Scientist: The binder covers a mostly helical surface of a bacterial DUF6922 domain-containing protein, where aromatic and aliphatic side chains lie among charged ones.

The target is MEQSDNMVSNFIEKFSPHLFWDTDRSKLDWTKHRSYIVERVLEYGLFSDWQLLRSRLSVTEIAKLAKQFRQLDTKTLAFISAISNTPKEEFRCYNTKQSNQPHWNF

The starting 73-residue minibinder is PPLTKEQEDKAPQAFIAAFAAVKEREKIPVTMSTEDLMFRVWESVADEVMYAKSDEEVERLVEKAYLEIVAAQ

Computed backbone of the complex, before any changes:
Amino acid sequence: MEQSDNMVSNFIEKFSPHLFWDTDRSKLDWTKHRSYIVERVLEYGLFSDWQLLRSRLSVTEIAKLAKQFRQLDTKTLAFISAISNTPKEEFRCYNTKQSNQPHWNF
Amino acid sequence: PPLTKEQEDKAPQAFIAAFAAVKEREKIPVTMSTEDLMFRVWESVADEVMYAKSDEEVERLVEKAYLEIVAAQ
């Protein structure tokens, strides 16, 4: 009987467990935590996790979310920037790479 | 050695061009989307492509990974 409550096909539960090791996956919601999930997949995801992400989001939509991330690995940023045809300068993590702190002036 | 800003900026563009060239030349049917195949190939070669000395080297790296991945599908 497949009648349970559609919770059996919870989209979050399909992602690799290692993405959310330190959190309670039962409390994650695709709508509320979309940016967090996208960030974890881009940084730590396997190919199957990328495919799941792509089943709901276009590359353009993924890039739009990724623009707001404070941190992305250099290779990850390069990839998403290139595949989405989005200049690196539009990404927050690229622009905030240089800290506001001056170097030591000894 | 640390990557230069120029290497970081050029590598993804060289990868996209190389990927497109290999895909057009080989014309092998694939079971995944172009973006998914790009992800797998990039995952395989990104470190080497970032340090490649020429577009020809990038193309060789991409071709090898492309063919290996497609053969394993």
């Amino acid at each position: 009987m497949e009648q349970s409550d559609n919770m059996v096909s919870n989209f979050i539960e399909k992602f690799s467990p290692h993405l959310f090791w330190d959190t309670d996956r039962s409390k994650l919601d695709w709508t509320k935590h979309r940016s967090y999930i996208v960030e974890r997949v881009l940084e730590y995801g396997l190919f199957s996790d990328w495919q799941l992400l792509r089943s709901r989001l276009s590359v353009t939509e993924i890039a739009k979310l990724a623009k707001q991330f404070r941190q992305l690995d250099t290779k990850t940023l390069a990839f998403i920037s290139a595949i989405s045809n989005t200049p690196k300068e539009e990404f927050r993590c690229y622009n905030t790479k240089q800290s506001n702190q001056p170097h030591w002036n000894f | 050695p640390p990557l230069t800003k120029e290497q970081e900026d050029k590598a993804p563009q060289a990868f996209i061009a190389a990927f497109a060239a290999v895909k057009e030349r080989e014309k092998i049917p694939v079971t995944m989307s172009t973006e998914d195949l790009m992800f797998r190939v990039w995952e395989s070669v990104a470190d080497e492509v970032m340090y490649a000395k020429s577009d020809e080297e990038v193309e060789r790296l991409v071709e090898k990974a492309y063919l290996e991945i497609v053969a394993a599908q």

Colleague: All structures and outcomes here are computed, with no experiment to confirm them. Each mutant is compared with the incumbent, the best design so far.

Scientist: Binder Phe39, in helix 2, rests against target Phe47, Trp50 and Phe79. What does Phe39→Leu do?

Colleague: Predicted affinity is far lower, and the binder cannot be placed reliably. Leucine probably lacks the reach and flat face to fill this aromatic cluster.

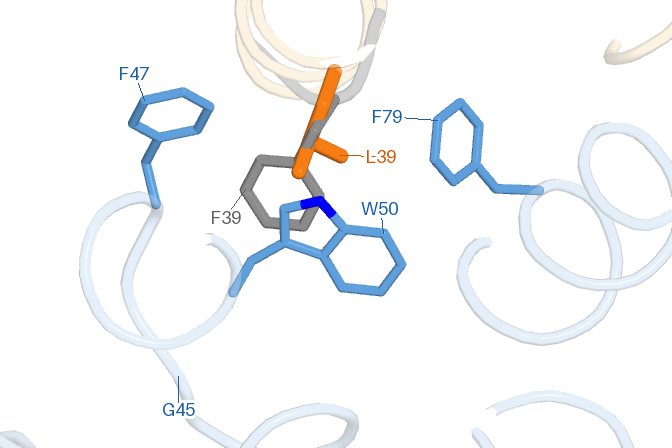
Phe39→Leu by target Phe47, Trp50 and Phe79, with the old side chain gray, the new one orange and target residues blue. The close-ups each come from a single predicted structure, whose polar contacts are dashed; only those that persist from model to model count as bonds in the text.

Scientist: Binder Glu35, also in helix 2, forms a salt bridge with target Arg54 and touches Val59 and Ile83. And Glu35→Trp?

Colleague: It ranks worse, with an uncertain binding mode. The double ring may be too bulky here.

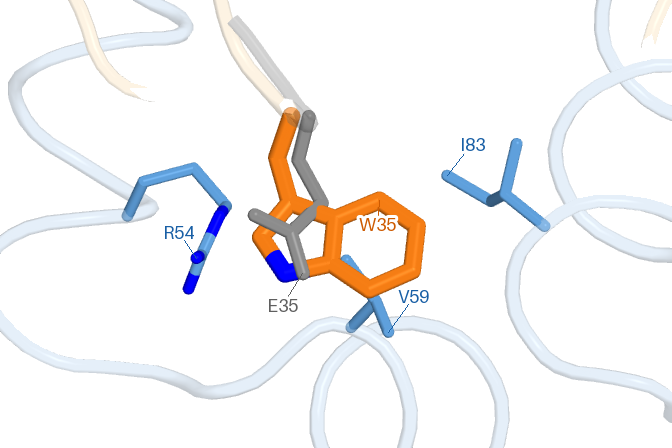
Glu35→Trp by target Arg54, Val59 and Ile83.

Scientist: How about Arg40→Glu, where the binder's arginine lies against target Phe47?

Colleague: That is a predicted loss, and no dependable arrangement emerges. A carboxylate may be unwelcome beside the electron-rich ring.

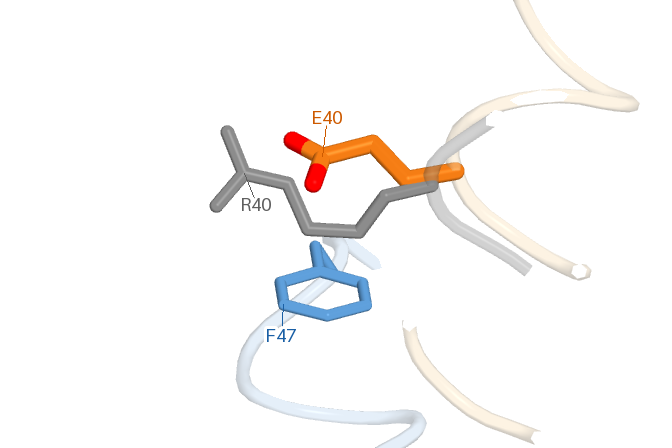
Arg40→Glu by target Phe47.

Scientist: Suppose we take Glu35→Tyr, replacing the partner of target Arg54.

Colleague: The modelled interaction gets stronger, making this the incumbent. Tyr35 touches target Val59 and Ile83 without the salt bridge. Binder Asp36 gains a hydrogen bond to target Gln51, while binder Met38 leaves Ile83. The ring plausibly suits those greasy neighbours better than a carboxylate.

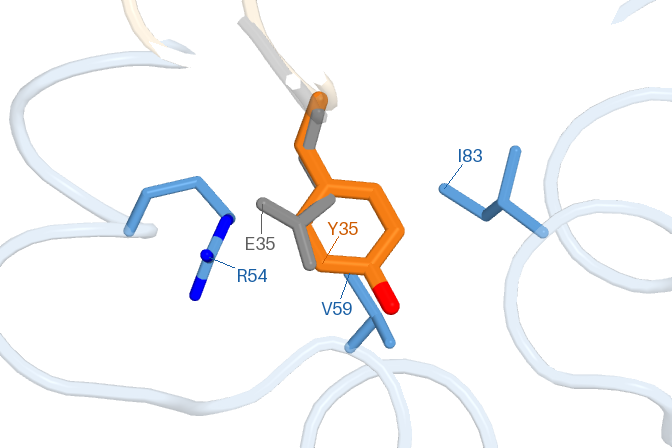
Glu35→Tyr by target Arg54, Val59 and Ile83.

Scientist: What of Phe39→Met, in the target's aromatic cluster?

Colleague: It is expected to be a weaker binder. Methionine reaches the same target rings, and binder Phe15 picks up Phe79, but binder Trp42 and Met50 lose target Ala78, and the bond to Gln51 goes. A flexible chain may brace the interface less well than a ring.

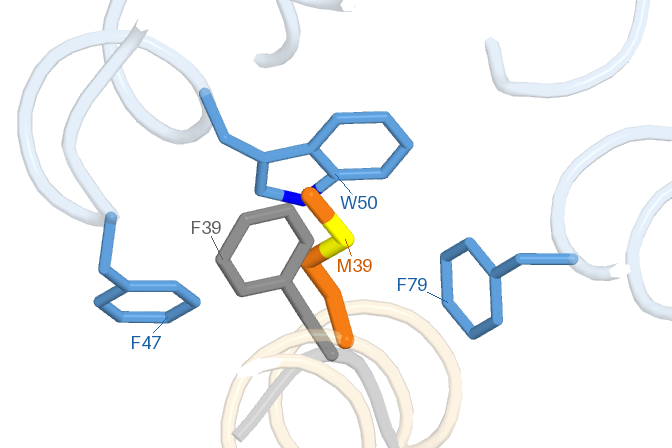
Phe39→Met by target Phe47, Trp50 and Phe79.

Scientist: Further along helix 2, binder Met50 now touches target Ala78. How does Met50→Tyr fare?

Colleague: It ranks far worse. Tyrosine meets target Lys75 instead, binder Ala46 loses Lys75, binder Trp42 loses Ala78, and the Gln51 bond disappears. The rigid ring seems to unsettle its neighbours.

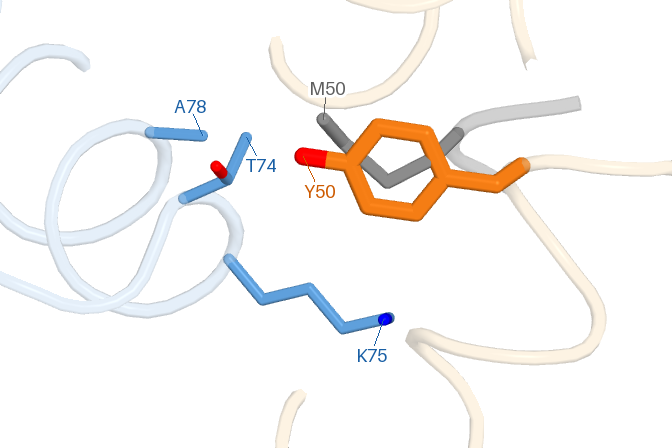
Met50→Tyr by target Thr74, Lys75 and Ala78.

Scientist: And Phe39→Tyr, adding a hydroxyl to the ring that contacts target Phe47, Trp50 and Phe79?

Colleague: Predicted affinity is higher, so Tyr39 joins Tyr35 in the incumbent. The aromatic contacts persist, and binder Met38 regains target Ile83 as binder Met50 leaves Ala78. The ring probably preserves the fit, though these contacts don't reveal what the hydroxyl adds.

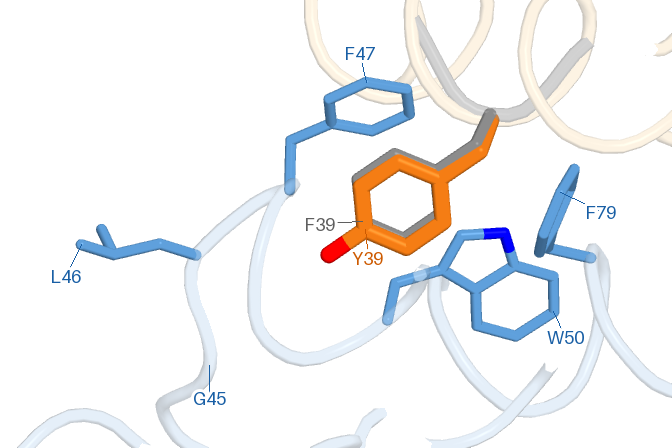
Phe39→Tyr by target Gly45, Leu46, Phe47, Trp50 and Phe79.

Scientist: Binder Ala46, in helix 2, sits against target Lys75. What happens with Ala46→Met?

Colleague: There is a large predicted loss. Methionine still touches Lys75, but binder Met38 parts from target Phe79. Perhaps the longer side chain props the helix away.

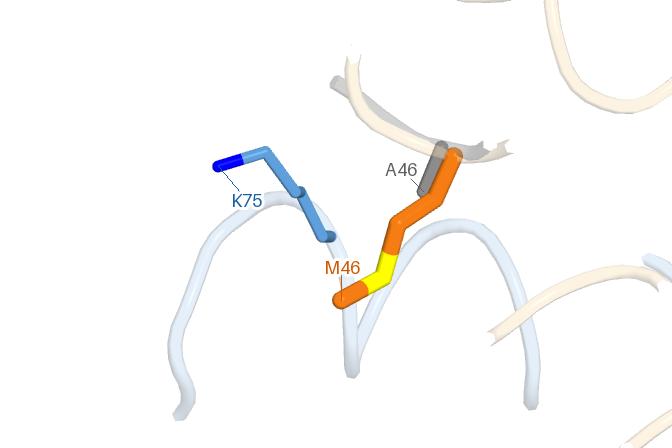
Ala46→Met by target Lys75.

Scientist: Binder Asp36 touches target Phe47 and hydrogen-bonds to Trp50. What about Asp36→Tyr?

Colleague: The modelled interaction gets much weaker, with no trustworthy placement. A large ring probably cannot reproduce the short carboxylate's hydrogen-bond geometry.

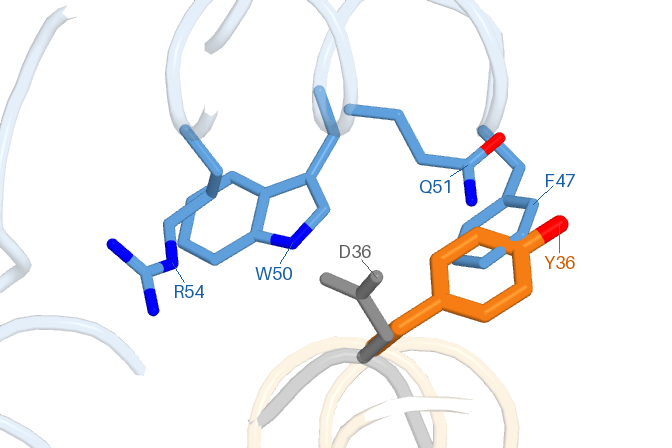
Asp36→Tyr, laid onto the incumbent's pose, by target Phe47, Trp50, Gln51 and Arg54.

Scientist: Binder Tyr35 currently lies against target Arg54, Val59 and Ile83. How does Tyr35→Phe compare?

Colleague: It ranks far worse. Phenylalanine keeps the same neighbours, so the contacts don't explain the drop.

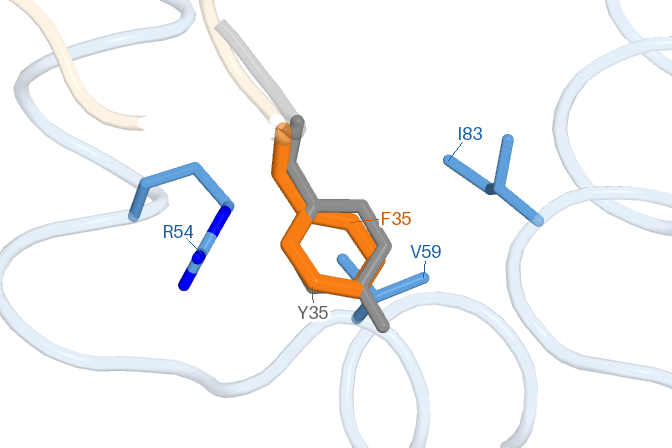
Tyr35→Phe by target Arg54, Val59 and Ile83.

Scientist: In helix 1, binder Ile16 touches target Ala82. What does Ile16→Arg give?

Colleague: A predicted gain, and the incumbent takes on Arg16. It hydrogen-bonds to the backbone of target Ala82 and Ile83 and touches Asn85, probably capping exposed carbonyls at that helix's end. Binder Pro12 gains target Ser81 and Ala82, and binder Asp9 trades its salt bridge with target Lys88 for a hydrogen bond to Tyr94. Binder Met38 loses target Phe79, and binder Trp42 its bond to the Lys75 backbone.

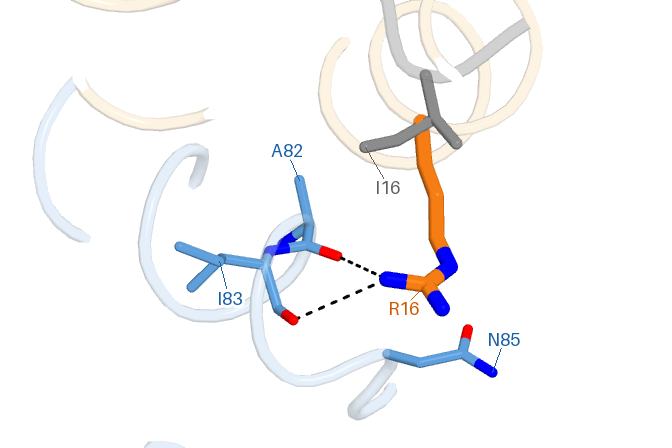
Ile16→Arg by target Ala82, Ile83 and Asn85.

Scientist: With binder Tyr35 now on target Val59 and Ile83, what does Tyr35→Pro do?

Colleague: Predicted affinity is about the same, so tyrosine stays. Proline touches target Arg54 and Val59. It may be tolerated because this position is near the start of helix 2; an aromatic ring seems dispensable in this design.

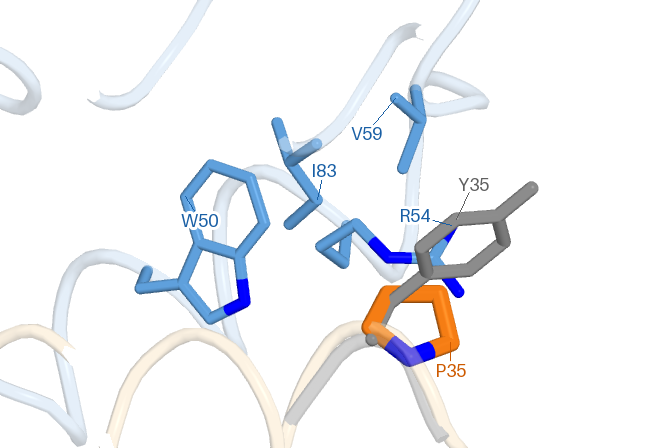
Tyr35→Pro by target Trp50, Arg54, Val59 and Ile83.

Scientist: And Tyr35→Arg, against that same Val59 and Ile83?

Colleague: That mutant is expected to be a weaker binder. Arginine keeps those contacts and binder Asp9 recovers target Lys88, but binder Arg16 loses its bond to the Ile83 backbone. A positive charge near target Arg54 may be unfavorable.

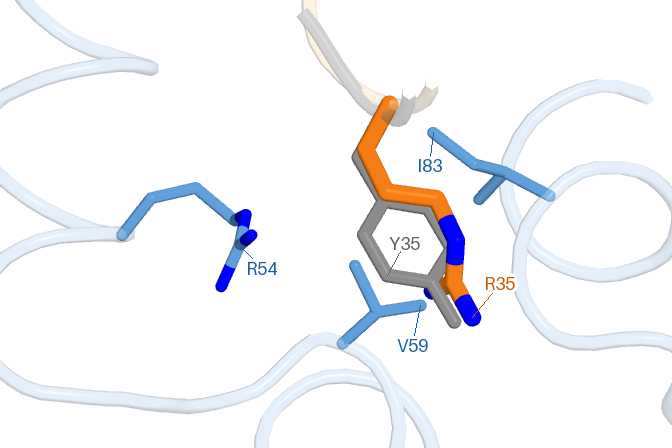
Tyr35→Arg by target Arg54, Val59 and Ile83.

Scientist: Binder Lys5, early in helix 1, hydrogen-bonds to target Tyr94. Does Lys5→Arg matter?

Colleague: It ranks about level, and lysine remains. Arginine leans on Tyr94 without the hydrogen bond, so the two interactions may be comparable.

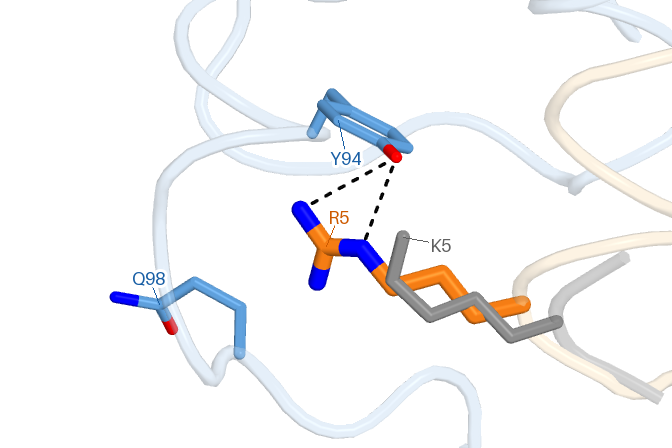
Lys5→Arg by target Tyr94 and Gln98.

Scientist: Binder Pro12, in the same helix, nestles among target Ala78, Ser81, Ala82 and Lys88. What about Pro12→Leu?

Colleague: Predicted affinity is much lower, and the binder's position becomes uncertain. Leucine likely protrudes too far where the helices approach closely.

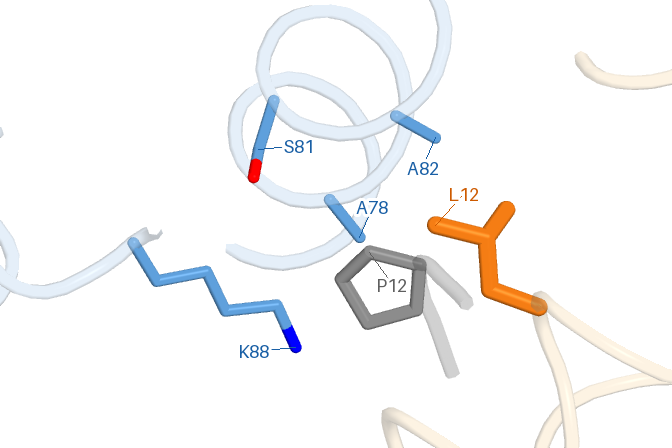
Pro12→Leu by target Ala78, Ser81, Ala82 and Lys88.

Scientist: Binder Arg40 still lies on target Phe47. How does Arg40→Gln fare?

Colleague: The modelled interaction is essentially unchanged, so arginine stays. Glutamine also touches Phe47. Set beside the glutamate mutant, this suggests that avoiding negative charge matters more than supplying positive charge.

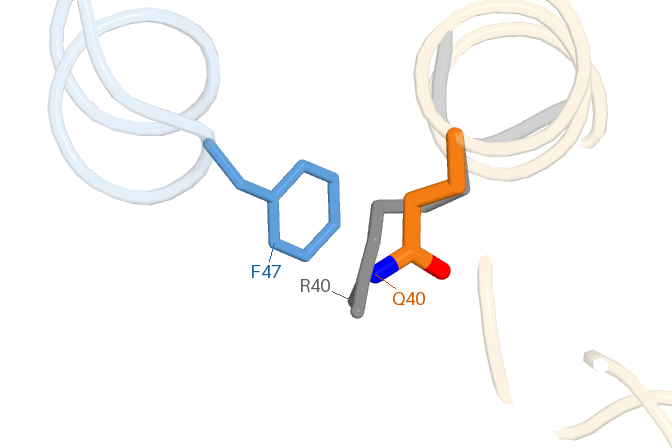
Arg40→Gln by target Phe47.

Scientist: What does Tyr35→Phe do with Arg16 present and the tyrosine touching target Val59 and Ile83?

Colleague: It ranks about the same, and the incumbent stands. Phenylalanine keeps those contacts. The same substitution was a large predicted loss before Arg16, so the hydroxyl's value may depend on the rest of the design, for reasons the contacts leave unclear.

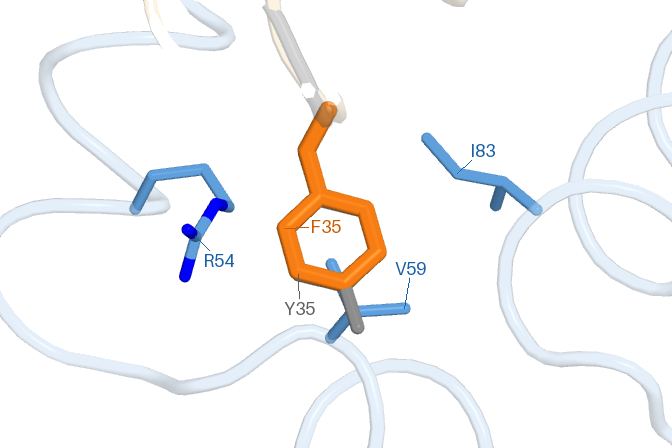
Tyr35→Phe in the Arg16 design, by target Arg54, Val59 and Ile83.

Scientist: Which design comes out best overall?

Colleague: The one carrying Glu35→Tyr, Phe39→Tyr and Ile16→Arg. It ranks far better than the start, and its interface is predicted with confidence.

Its sequence is PPLTKEQEDKAPQAFRAAFAAVKEREKIPVTMSTYDLMYRVWESVADEVMYAKSDEEVERLVEKAYLEIVAAQ

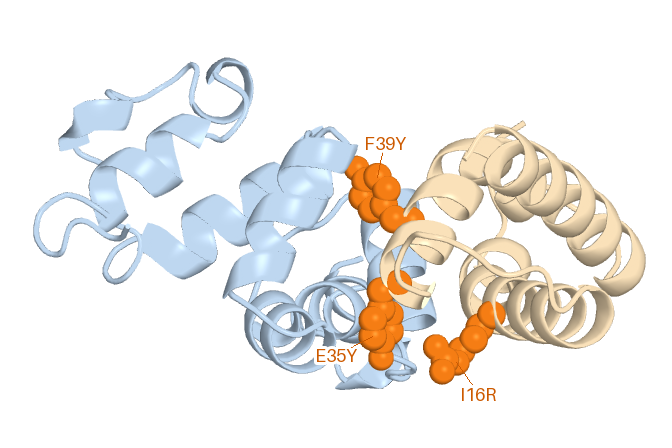
The whole final complex, with the target pale blue, the binder pale orange and side chains that differ from the start as orange spheres.

Scientist: So what does this target want from a binder?

Colleague: The predictions favor an aromatic ring at binder position 39, against target Phe47, Trp50 and Phe79. Tyrosine does best, and in the final model it also hydrogen-bonds to the backbone of target Gly45. They favor a short acceptor, Asp36, for target Trp50 and Gln51, and a long donor, Arg16, for the backbone of target Ala82 and Ile83. Binder Trp42 and Asp47 also meet the target around Lys75, though neither is varied here.

Binder position 35 does well with tyrosine, while proline and phenylalanine match it in the Arg16 design. Position 5 accepts lysine or arginine, and position 40 arginine or glutamine. The predictions disfavor added bulk at binder positions 12, 36, 46 and 50, leucine or methionine at 39, negative charge at 40, and tryptophan or arginine at 35.